# Side-chain swaps in an antibody Fv against a bacterial endonuclease

The starting design is an antibody Fv modelled against a bacterial endonuclease, possibly just one domain of it. All structures and binding effects here are computed, and none has been measured.

Target: MKPWYVYILRCADDTLYTGITNDLEMRLRTHAEGRGAKYTRGRLPVELLYREQATSRGEATRREMAIKRLPRQGKLALVGGQGG

Starting design: VH: DVQLVESGGGLVQPGGSLRLSCTVSGISIKLYGITWVRQAPGKGLEYIGYIFSSGTTNYADSVKGRFTISKDTSKNTVYLQMNSLRAEDTAVYYCARGLGGFTAMNLWGQGTLVTVSS VL: DIQMTQSPSTLSASVGDRVTITCQSSQNIGNNDGVSWYQQKPGKAPKLLIYWASILQSGVPSRFSGSGSGTEFTLTISSLQPDDFATYYCAGRVRLSPLTFGQGTKLEIK

A model of the two together, with the target as the first chain:
Amino acid sequence: MKPWYVYILRCADDTLYTGITNDLEMRLRTHAEGRGAKYTRGRLPVELLYREQATSRGEATRREMAIKRLPRQGKLALVGGQGG
Amino acid sequence: DVQLVESGGGLVQPGGSLRLSCTVSGISIKLYGITWVRQAPGKGLEYIGYIFSSGTTNYADSVKGRFTISKDTSKNTVYLQMNSLRAEDTAVYYCARGLGGFTAMNLWGQGTLVTVSS
Amino acid sequence: DIQMTQSPSTLSASVGDRVTITCQSSQNIGNNDGVSWYQQKPGKAPKLLIYWASILQSGVPSRFSGSGSGTEFTLTISSLQPDDFATYYCAGRVRLSPLTFGQGTKLEIK
């Protein structure tokens, strides 16, 4: 069973995109090739800033919604708080 | 633990070529980009270039056309190919990983010395 | 490419002093954009202090702070400690421009 992730991308215009996936490598490649969300397709290149594992798709969805409600500084605080 | 280890530095004559390696552990370069930064002896830091996880690259004007960044994701290694080397390329070369991509470099290797001298 | 002009180049100060280092960019960078500050001691790789202009890196003492927007950014040490004598660099970018470092500020004991 592949783990679910909630992730944040930095887009070329310095905006932040939040999403979920059970295959982060594939999803990032999909974004990078311009086959991802409409938002990121117009804002390439993108880069991964943050990821966190969730126990289920449902938990990932709830967490994604919570992160999307954060102001930019709140999202940046998550990035700075992650290990390595 | 995330670690970056540079290698491949040494003495090279002007006009020569050298390839540096940045071996990355603890994170995947399929997901994260890597920055190269150099520092000449007694001088400040100078950005060299960046490779995105996608393979897209970005270079400082001072090295465009002479330096190329590439990667081998199967070895989790990033390369800096340096051609047409000049005395002013003498420096310690660092690779680094950034929190905000190529802007906020929170992890650095220990550096590898390149000396360009006849 | 943008230019980052750092001042002063050398700063002499005593333990307990409040010090401020300024970095000016040749272009408007905007809030929370690509400005970061680094500390470097001889023979060591740089250490990130502040990223995105004002966010303190984990493990960095709270006496360090960053501020600024647009074209002017500052690093402040509220009460200088012996461990803080080092060289400091700002770095900046606009969008996808190459990152540019300031020339450095050497902070010396008075």

Binder residues carry H: (heavy chain) or L: (light chain), and residues without a prefix are the target's. Numbering runs sequentially along each chain.

H:Leu31 rests on a helix at Leu24, Glu25 and Leu28, while H:Tyr32, H:Tyr50 and H:Phe52 cover the stretch from Pro45 to Leu48. H:Arg97 and H:Leu107 meet the terminal Gly84. L:Tyr51 and L:Trp52 lie against the helix bearing Leu76, Val79 and Gly80, and CDR-L3 reaches the turn around Ala12. This design is the current lead at the outset.

## 1. L:L96M

L:Leu96, in CDR-L3, packs against Ala12 and Pro45. With methionine there, does the binder hold on any differently?

Prediction: Not really, and the current lead stays. Methionine keeps Ala12 but lets go of Pro45, while H:Tyr50 packs against Glu47. Either greasy side chain seems acceptable.

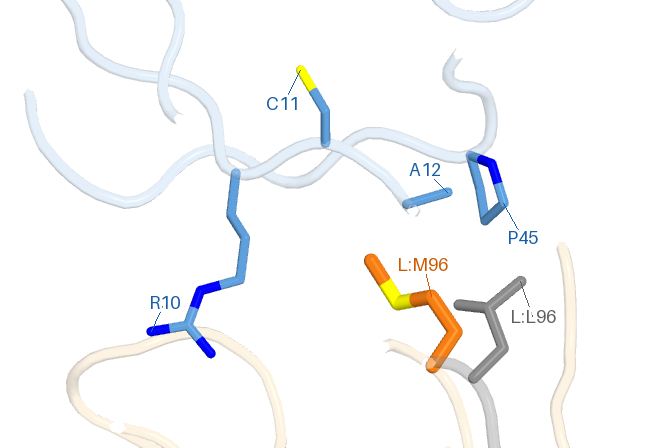
L:L96M near Ala12 and Pro45, with the old side chain gray, the new one orange and target residues blue. Throughout, dashed lines are the polar contacts of just the one model drawn; the text goes by what most predictions agree on, which may be fewer bonds.

## 2. H:Y32D and H:F52N

H:Tyr32 in CDR-H1 lies on Leu48, and H:Phe52 in CDR-H2 on Pro45 and Glu47. Do these swaps make the association less stable?

Prediction: Yes, far less, and no reliable pose emerges. Small polar groups probably cannot cover what two rings did, though the blame cannot be divided.

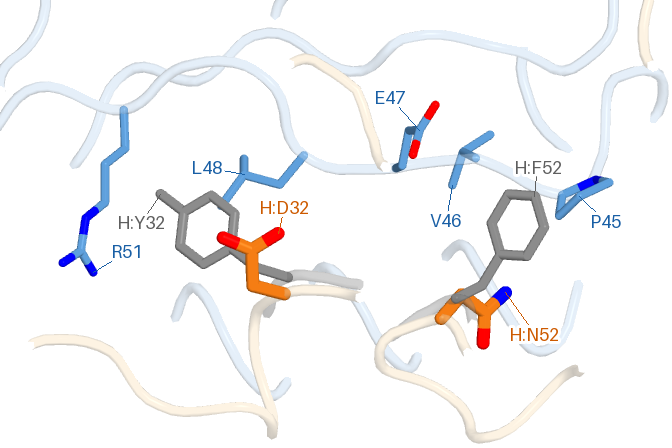
H:Y32D and H:F52N overlaid on the earlier pose, near Pro45, Glu47 and Leu48.

## 3. H:K30Q, H:T56A, H:N106H and L:L96M

H:Lys30 grazes Glu25 and Leu28, H:Thr56 has no lasting contact, H:Asn106 brushes Gly84, and L:Leu96 packs against Ala12 and Pro45. Is this candidate the better binder?

Prediction: Yes, and all four swaps enter the current lead. H:Gln30 settles on Glu25, and H:His106 hydrogen-bonds to the Gly84 backbone. H:Ala56 stays clear and L:Met96 touches Ala12. Since L:L96M alone was neutral, the new heavy-chain contacts may explain the gain, but neither is isolated.

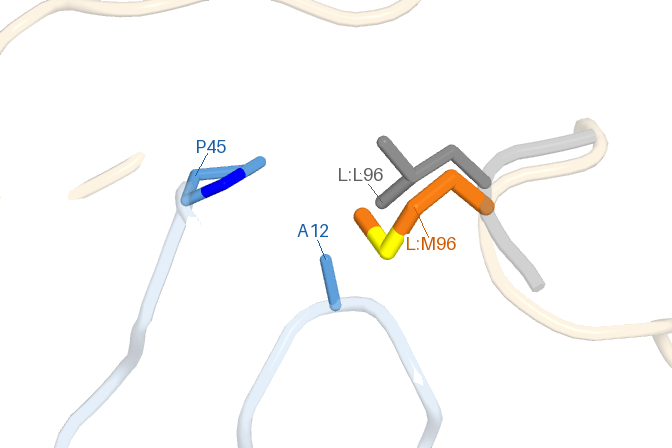
L:L96M beside Ala12 and Pro45.

## 4. H:Y50R

H:Tyr50, in CDR-H2, hydrogen-bonds to Glu47. Does arginine change the binder's hold?

Prediction: Yes, it loses much of its hold and has no dependable pose. Arginine could in principle pair with glutamate, but the site probably needs tyrosine's rigid ring and well-placed hydroxyl. The current lead stays.

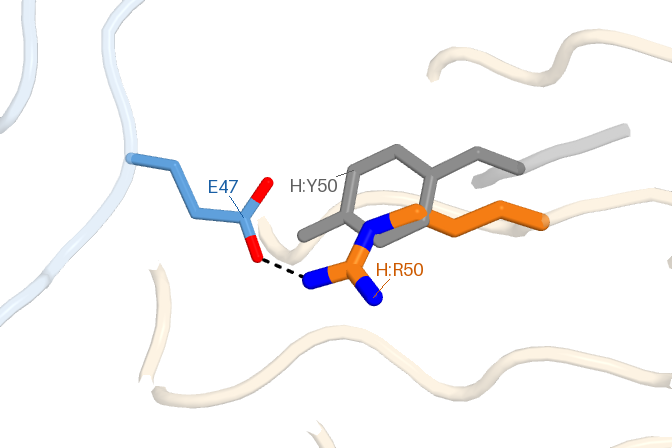
H:Y50R beside Glu47.

## 5. H:L99D

H:Leu99, in CDR-H3, lightly touches Leu49, Val79 and Gly80. Does aspartate make the association less stable?

Prediction: Yes, by a wide margin, with no credible pose. A charged group beside this nonpolar patch would likely shed water without finding a partner.

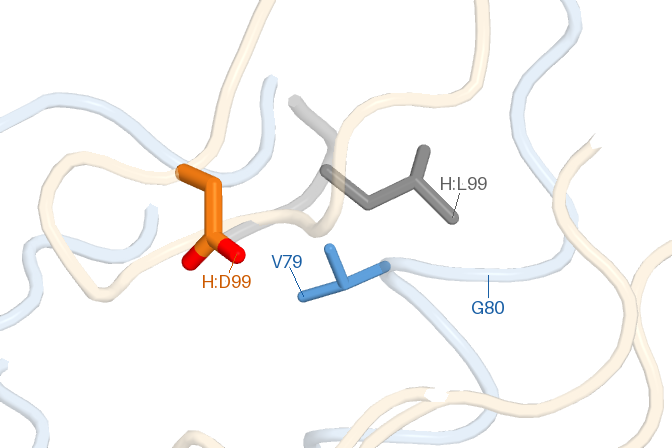
H:L99D overlaid on the earlier pose, near Val79 and Gly80.

## 6. H:Y50R and H:R97Q

H:Tyr50 hydrogen-bonds to Glu47, and H:Arg97, at the base of CDR-H3, to the Gly84 backbone. Is this candidate the better binder?

Prediction: No, it is far worse, and its placement is uncertain. H:Y50R did as much alone, so this says little about glutamine.

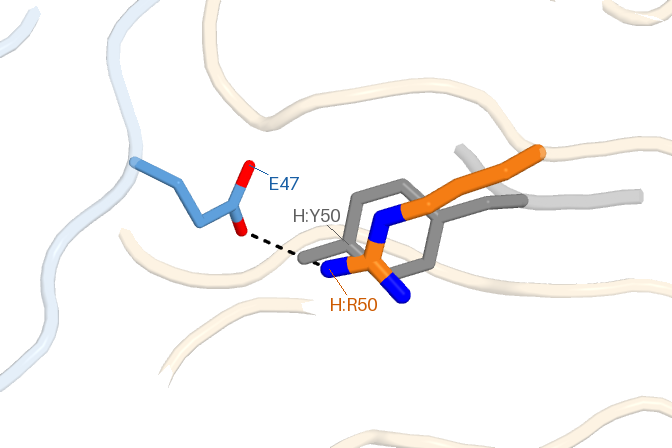
H:Y50R and the target's Glu47.

## 7. H:L31I, H:S53N, L:G34T and L:R93S

H:Leu31 packs against Leu24, Glu25 and Leu28, and H:Ser53 grazes Leu28. L:Gly34 has no regular partner, while L:Arg93 forms a salt bridge with Asp14 near the like-charged Arg10. Does the hold change?

Prediction: Yes, it weakens greatly. H:Ile31 keeps only Glu25, H:Asn53 brushes Leu28 and Val46, L:Thr34 brushes Arg10, and L:Ser93 is out of contact. Hydrogen bonds from H:Gly100 to Arg10 and H:His106 to Gly84 also vanish. These scattered losses probably add up.

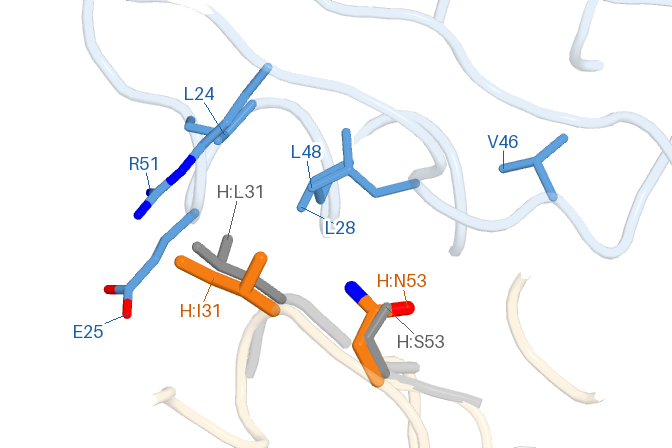
H:L31I and H:S53N near Leu24, Glu25, Leu28 and Val46.

## 8. H:S28N, H:Y32T, H:S53F and H:R97Q

H:Ser28 skims Glu25 and H:Ser53 skims Leu28. H:Tyr32 covers Leu48, and H:Arg97 bonds to Gly84. Do these swaps destabilize the association?

Prediction: Yes, severely. H:Asn28 does hydrogen-bond to Glu25, and H:Phe53 spreads over Leu28, Ala32, Val46 and Glu47. But H:Thr32 and H:Gln97 lose touch with the target, H:Leu31 leaves Leu28, and H:His106 loses its Gly84 bond. The new contacts apparently cannot replace the old anchors.

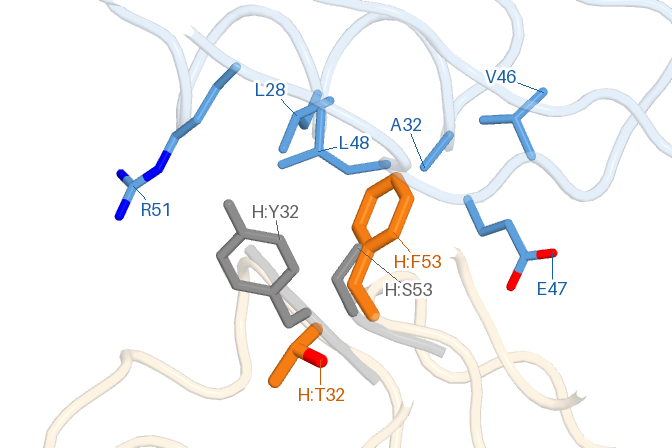
H:S53F and H:Y32T near Leu28, Ala32, Val46, Glu47 and Leu48.

## 9. H:L31F and L:W52V

H:Leu31 sits on Leu24, Glu25 and Leu28, and L:Trp52, in CDR-L2, on Leu76 and Val79. Is this candidate the better binder?

Prediction: No, it is worse. H:Phe31 gives up Leu24 and L:Val52 gives up Val79, although L:Ile55 gains Ala77. Valine may be too small to replace tryptophan's broad face, but either swap could be responsible.

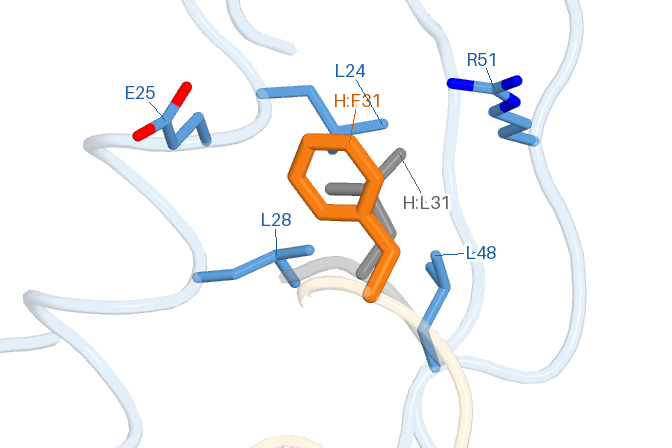
H:L31F near Leu24, Glu25 and Leu28.

## 10. H:S54R and H:G101D

H:Ser54, in CDR-H2, just reaches Ala32, and H:Gly101, in CDR-H3, skims Glu47 and Leu49. Does the binder hold on differently with these swaps?

Prediction: Yes, far more weakly, and no convincing pose is found. Aspartate may be repelled by Glu47, or arginine may crowd the helix.

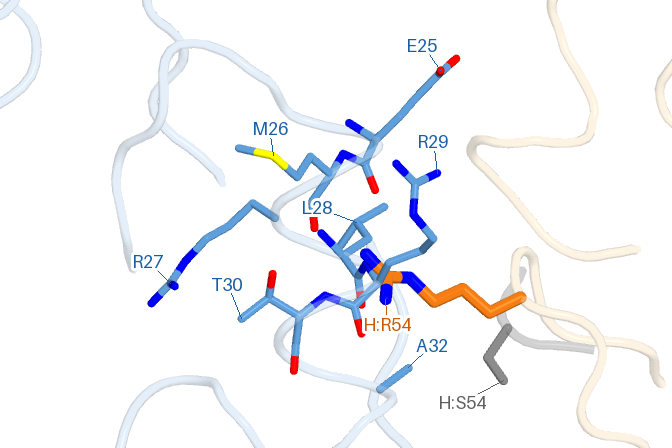
H:S54R overlaid on the earlier pose, beside the helix from Glu25 to Ala32.

## 11. H:L31V

H:Leu31 rests on Leu24, Glu25 and Leu28. Does the shorter valine make the association less stable?

Prediction: No, stability is about the same, and the current lead stays. Valine retains Glu25 and Leu28, while H:Ala56 picks up Pro45, L:Asp33 picks up Leu76, and L:Arg93 nears the like-charged Arg72. Leu24 looks dispensable, so losing it is unlikely to explain candidates 7 and 9 by itself.

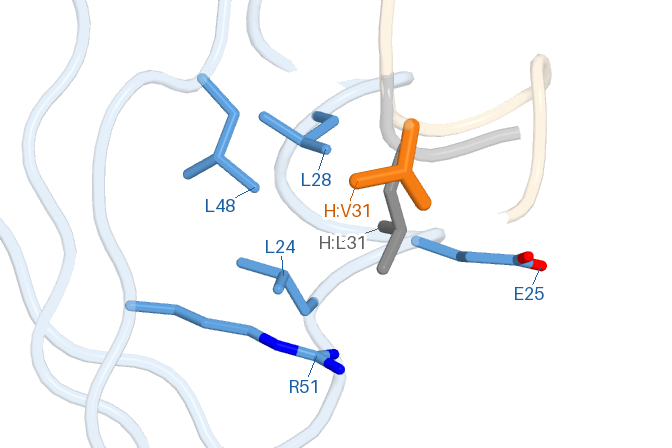
H:L31V near Leu24, Glu25 and Leu28.

## 12. L:Y51K

L:Tyr51, a framework residue just before CDR-L2, packs against Gly80 in the current lead. Is the lysine candidate the better binder?

Prediction: Yes, and it becomes the current lead. Lysine keeps that packing and hydrogen-bonds to the Gly80 backbone, while L:Asp33 gains Leu76. Gly80 ends a helix, where free carbonyl oxygens probably welcome a flexible, positively charged donor.

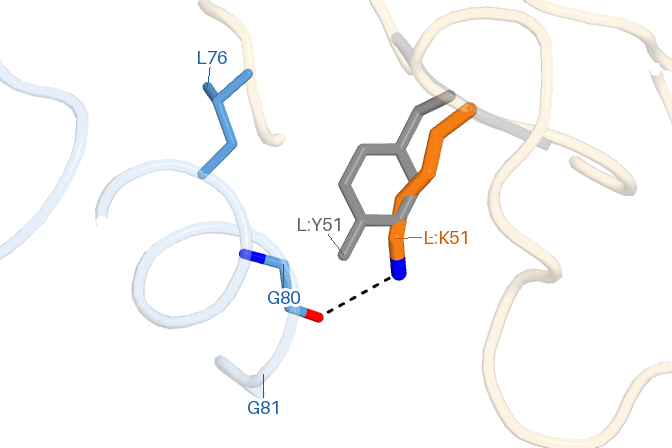
L:Y51K near Leu76, Gly80 and Gly81.

## 13. H:Y32L, H:Y50N, H:G100P and L:D33Y

H:Tyr32 covers Leu48, H:Tyr50 bonds to Glu47, and H:Gly100 skims Arg10, Glu47 and Leu49. L:Asp33, in CDR-L1, forms salt bridges with Arg10 and Arg72, touches Leu76 and lies near Asp14. Does the hold change?

Prediction: Yes, it falls sharply, leaving no trustworthy pose. Removing two rings and a well-paired charge could each hurt, as could stiffening CDR-H3 with proline.

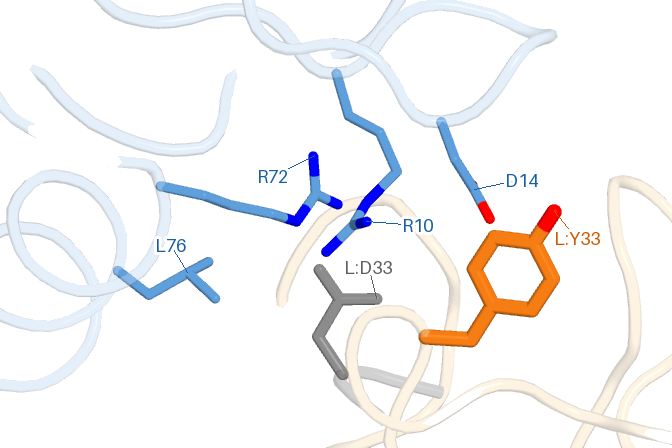
L:D33Y overlaid on the earlier pose, near Arg10, Asp14, Arg72 and Leu76.

## 14. H:G101N and L:R95K

H:Gly101 brushes Glu47 and Leu49, and L:Arg95, in CDR-L3, brushes Ala12, Asp13 and Asp14. Do these swaps make the association less stable?

Prediction: Yes, much less, and the pose is unresolved. Lysine preserves the charge, so suspicion leans toward the side chain added at H:Gly101.

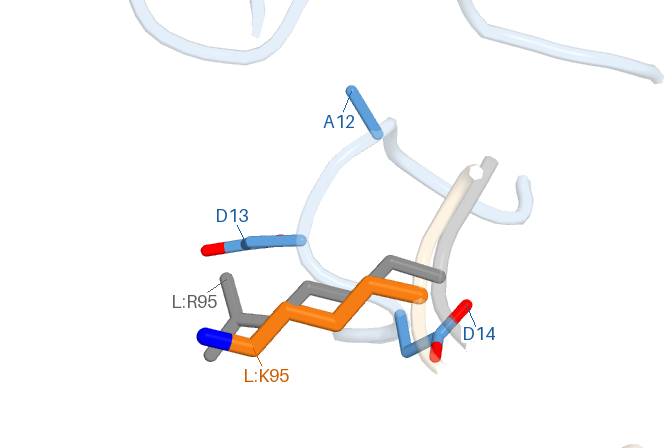
L:R95K beside Ala12, Asp13 and Asp14.

## 15. H:I27V and H:G101N

H:Ile27, in CDR-H1, grazes Gly84, and H:Gly101 lies by Glu47 and Leu49. Is this candidate the better binder?

Prediction: No, it is far worse, with no reliable pose. Candidates 10 and 14 also replace this glycine and fare similarly. The loop may need its small size or backbone freedom, though it is never swapped alone.

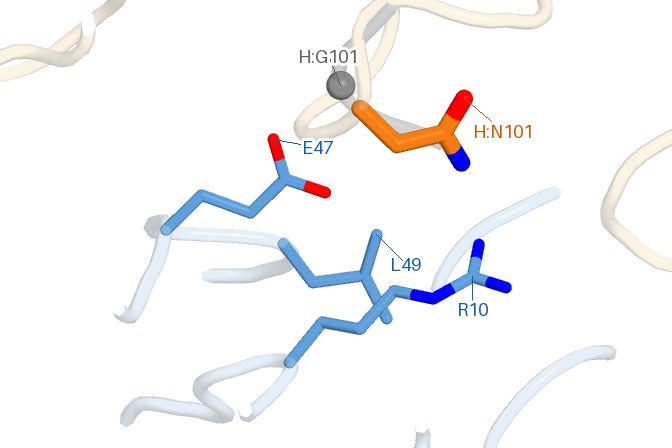
H:G101N near Arg10, Glu47 and Leu49.

## 16. H:R97A

H:Arg97 hydrogen-bonds to the Gly84 backbone. Does alanine change the binder's hold?

Prediction: Yes, much of it is lost. Alanine makes no lasting contact, H:His106 loses its bond to Gly84, H:Leu107 slips off that residue, and L:Trp52 leaves Leu76. L:Arg95 gains only Asp14. Arginine's long, charged side chain seems to pin the target's tail for its neighbours, which also fits the glutamine in candidate 8.

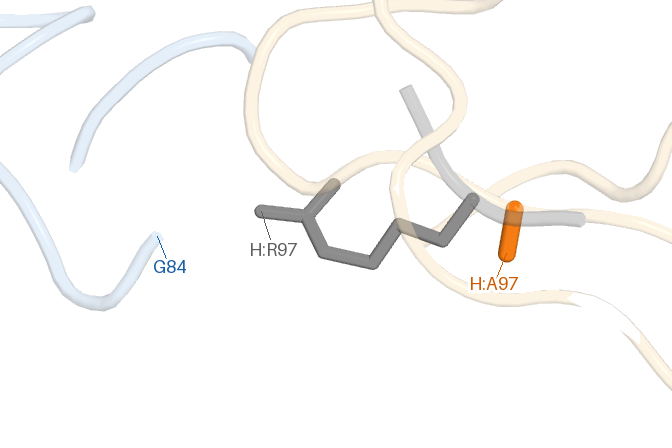
H:R97A beside Gly84.

## 17. H:F102N and L:V35L

H:Phe102, in CDR-H3, only skims Glu47, and L:Val35, in CDR-L1, has no regular target contact. Do these swaps make the association less stable?

Prediction: No, it becomes more stable, and both enter the current lead. Neither new residue touches the target consistently, yet L:Met96 gains Cys11, Val46 and Glu47, while L:Arg93 loses its Asp14 salt bridge. The benefit is probably indirect, through loop repacking, and cannot be assigned to one swap.

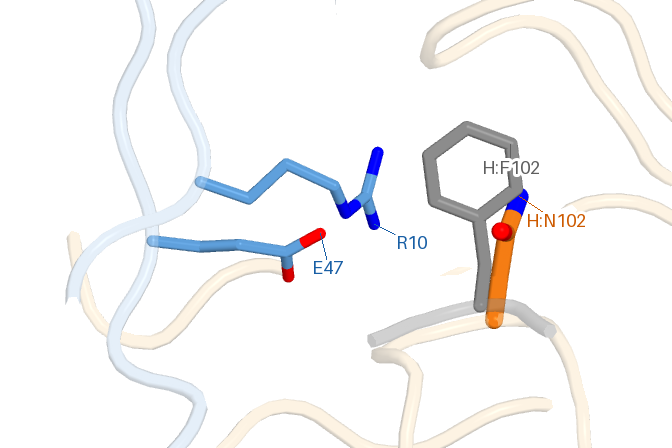
H:F102N near Arg10 and Glu47.

## What this target wants from a binder

Candidate 17 is the best overall and is predicted to bind far better than the start, in a well-defined pose. It carries H:K30Q, H:T56A, H:F102N, H:N106H, L:V35L, L:Y51K and L:L96M.

Final design: VH: DVQLVESGGGLVQPGGSLRLSCTVSGISIQLYGITWVRQAPGKGLEYIGYIFSSGATNYADSVKGRFTISKDTSKNTVYLQMNSLRAEDTAVYYCARGLGGNTAMHLWGQGTLVTVSS VL: DIQMTQSPSTLSASVGDRVTITCQSSQNIGNNDGLSWYQQKPGKAPKLLIKWASILQSGVPSRFSGSGSGTEFTLTISSLQPDDFATYYCAGRVRMSPLTFGQGTKLEIK

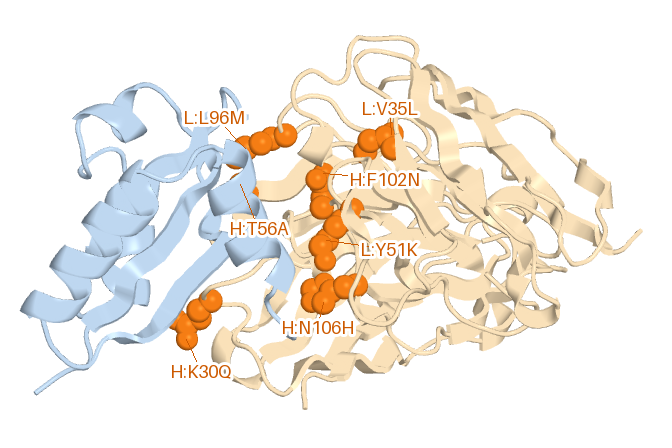
The final complex, with the target pale blue, the binder pale orange and side chains changed from the start as orange spheres.

The predictions favor hydrogen-bond donors facing exposed target backbone: H:Arg97 and H:His106 at Gly84, and L:Lys51 at Gly80. They favor tyrosine at H:50 for Glu47, and leucine at H:99 by Gly80 and Gln82. At H:31, either leucine or valine suits the helix around Glu25, and L:Met96 offers a flexible nonpolar link between Ala12 and Pro45.

With evidence only from combined swaps, they also favor keeping rings at H:32, H:52 and L:52, glycine at H:101, and an acid at L:33 opposite Arg72.

They argue against burying charge at H:99, shortening H:Arg97, choosing arginine at H:50 merely because Glu47 is acidic, and trading established anchors for extra contacts elsewhere.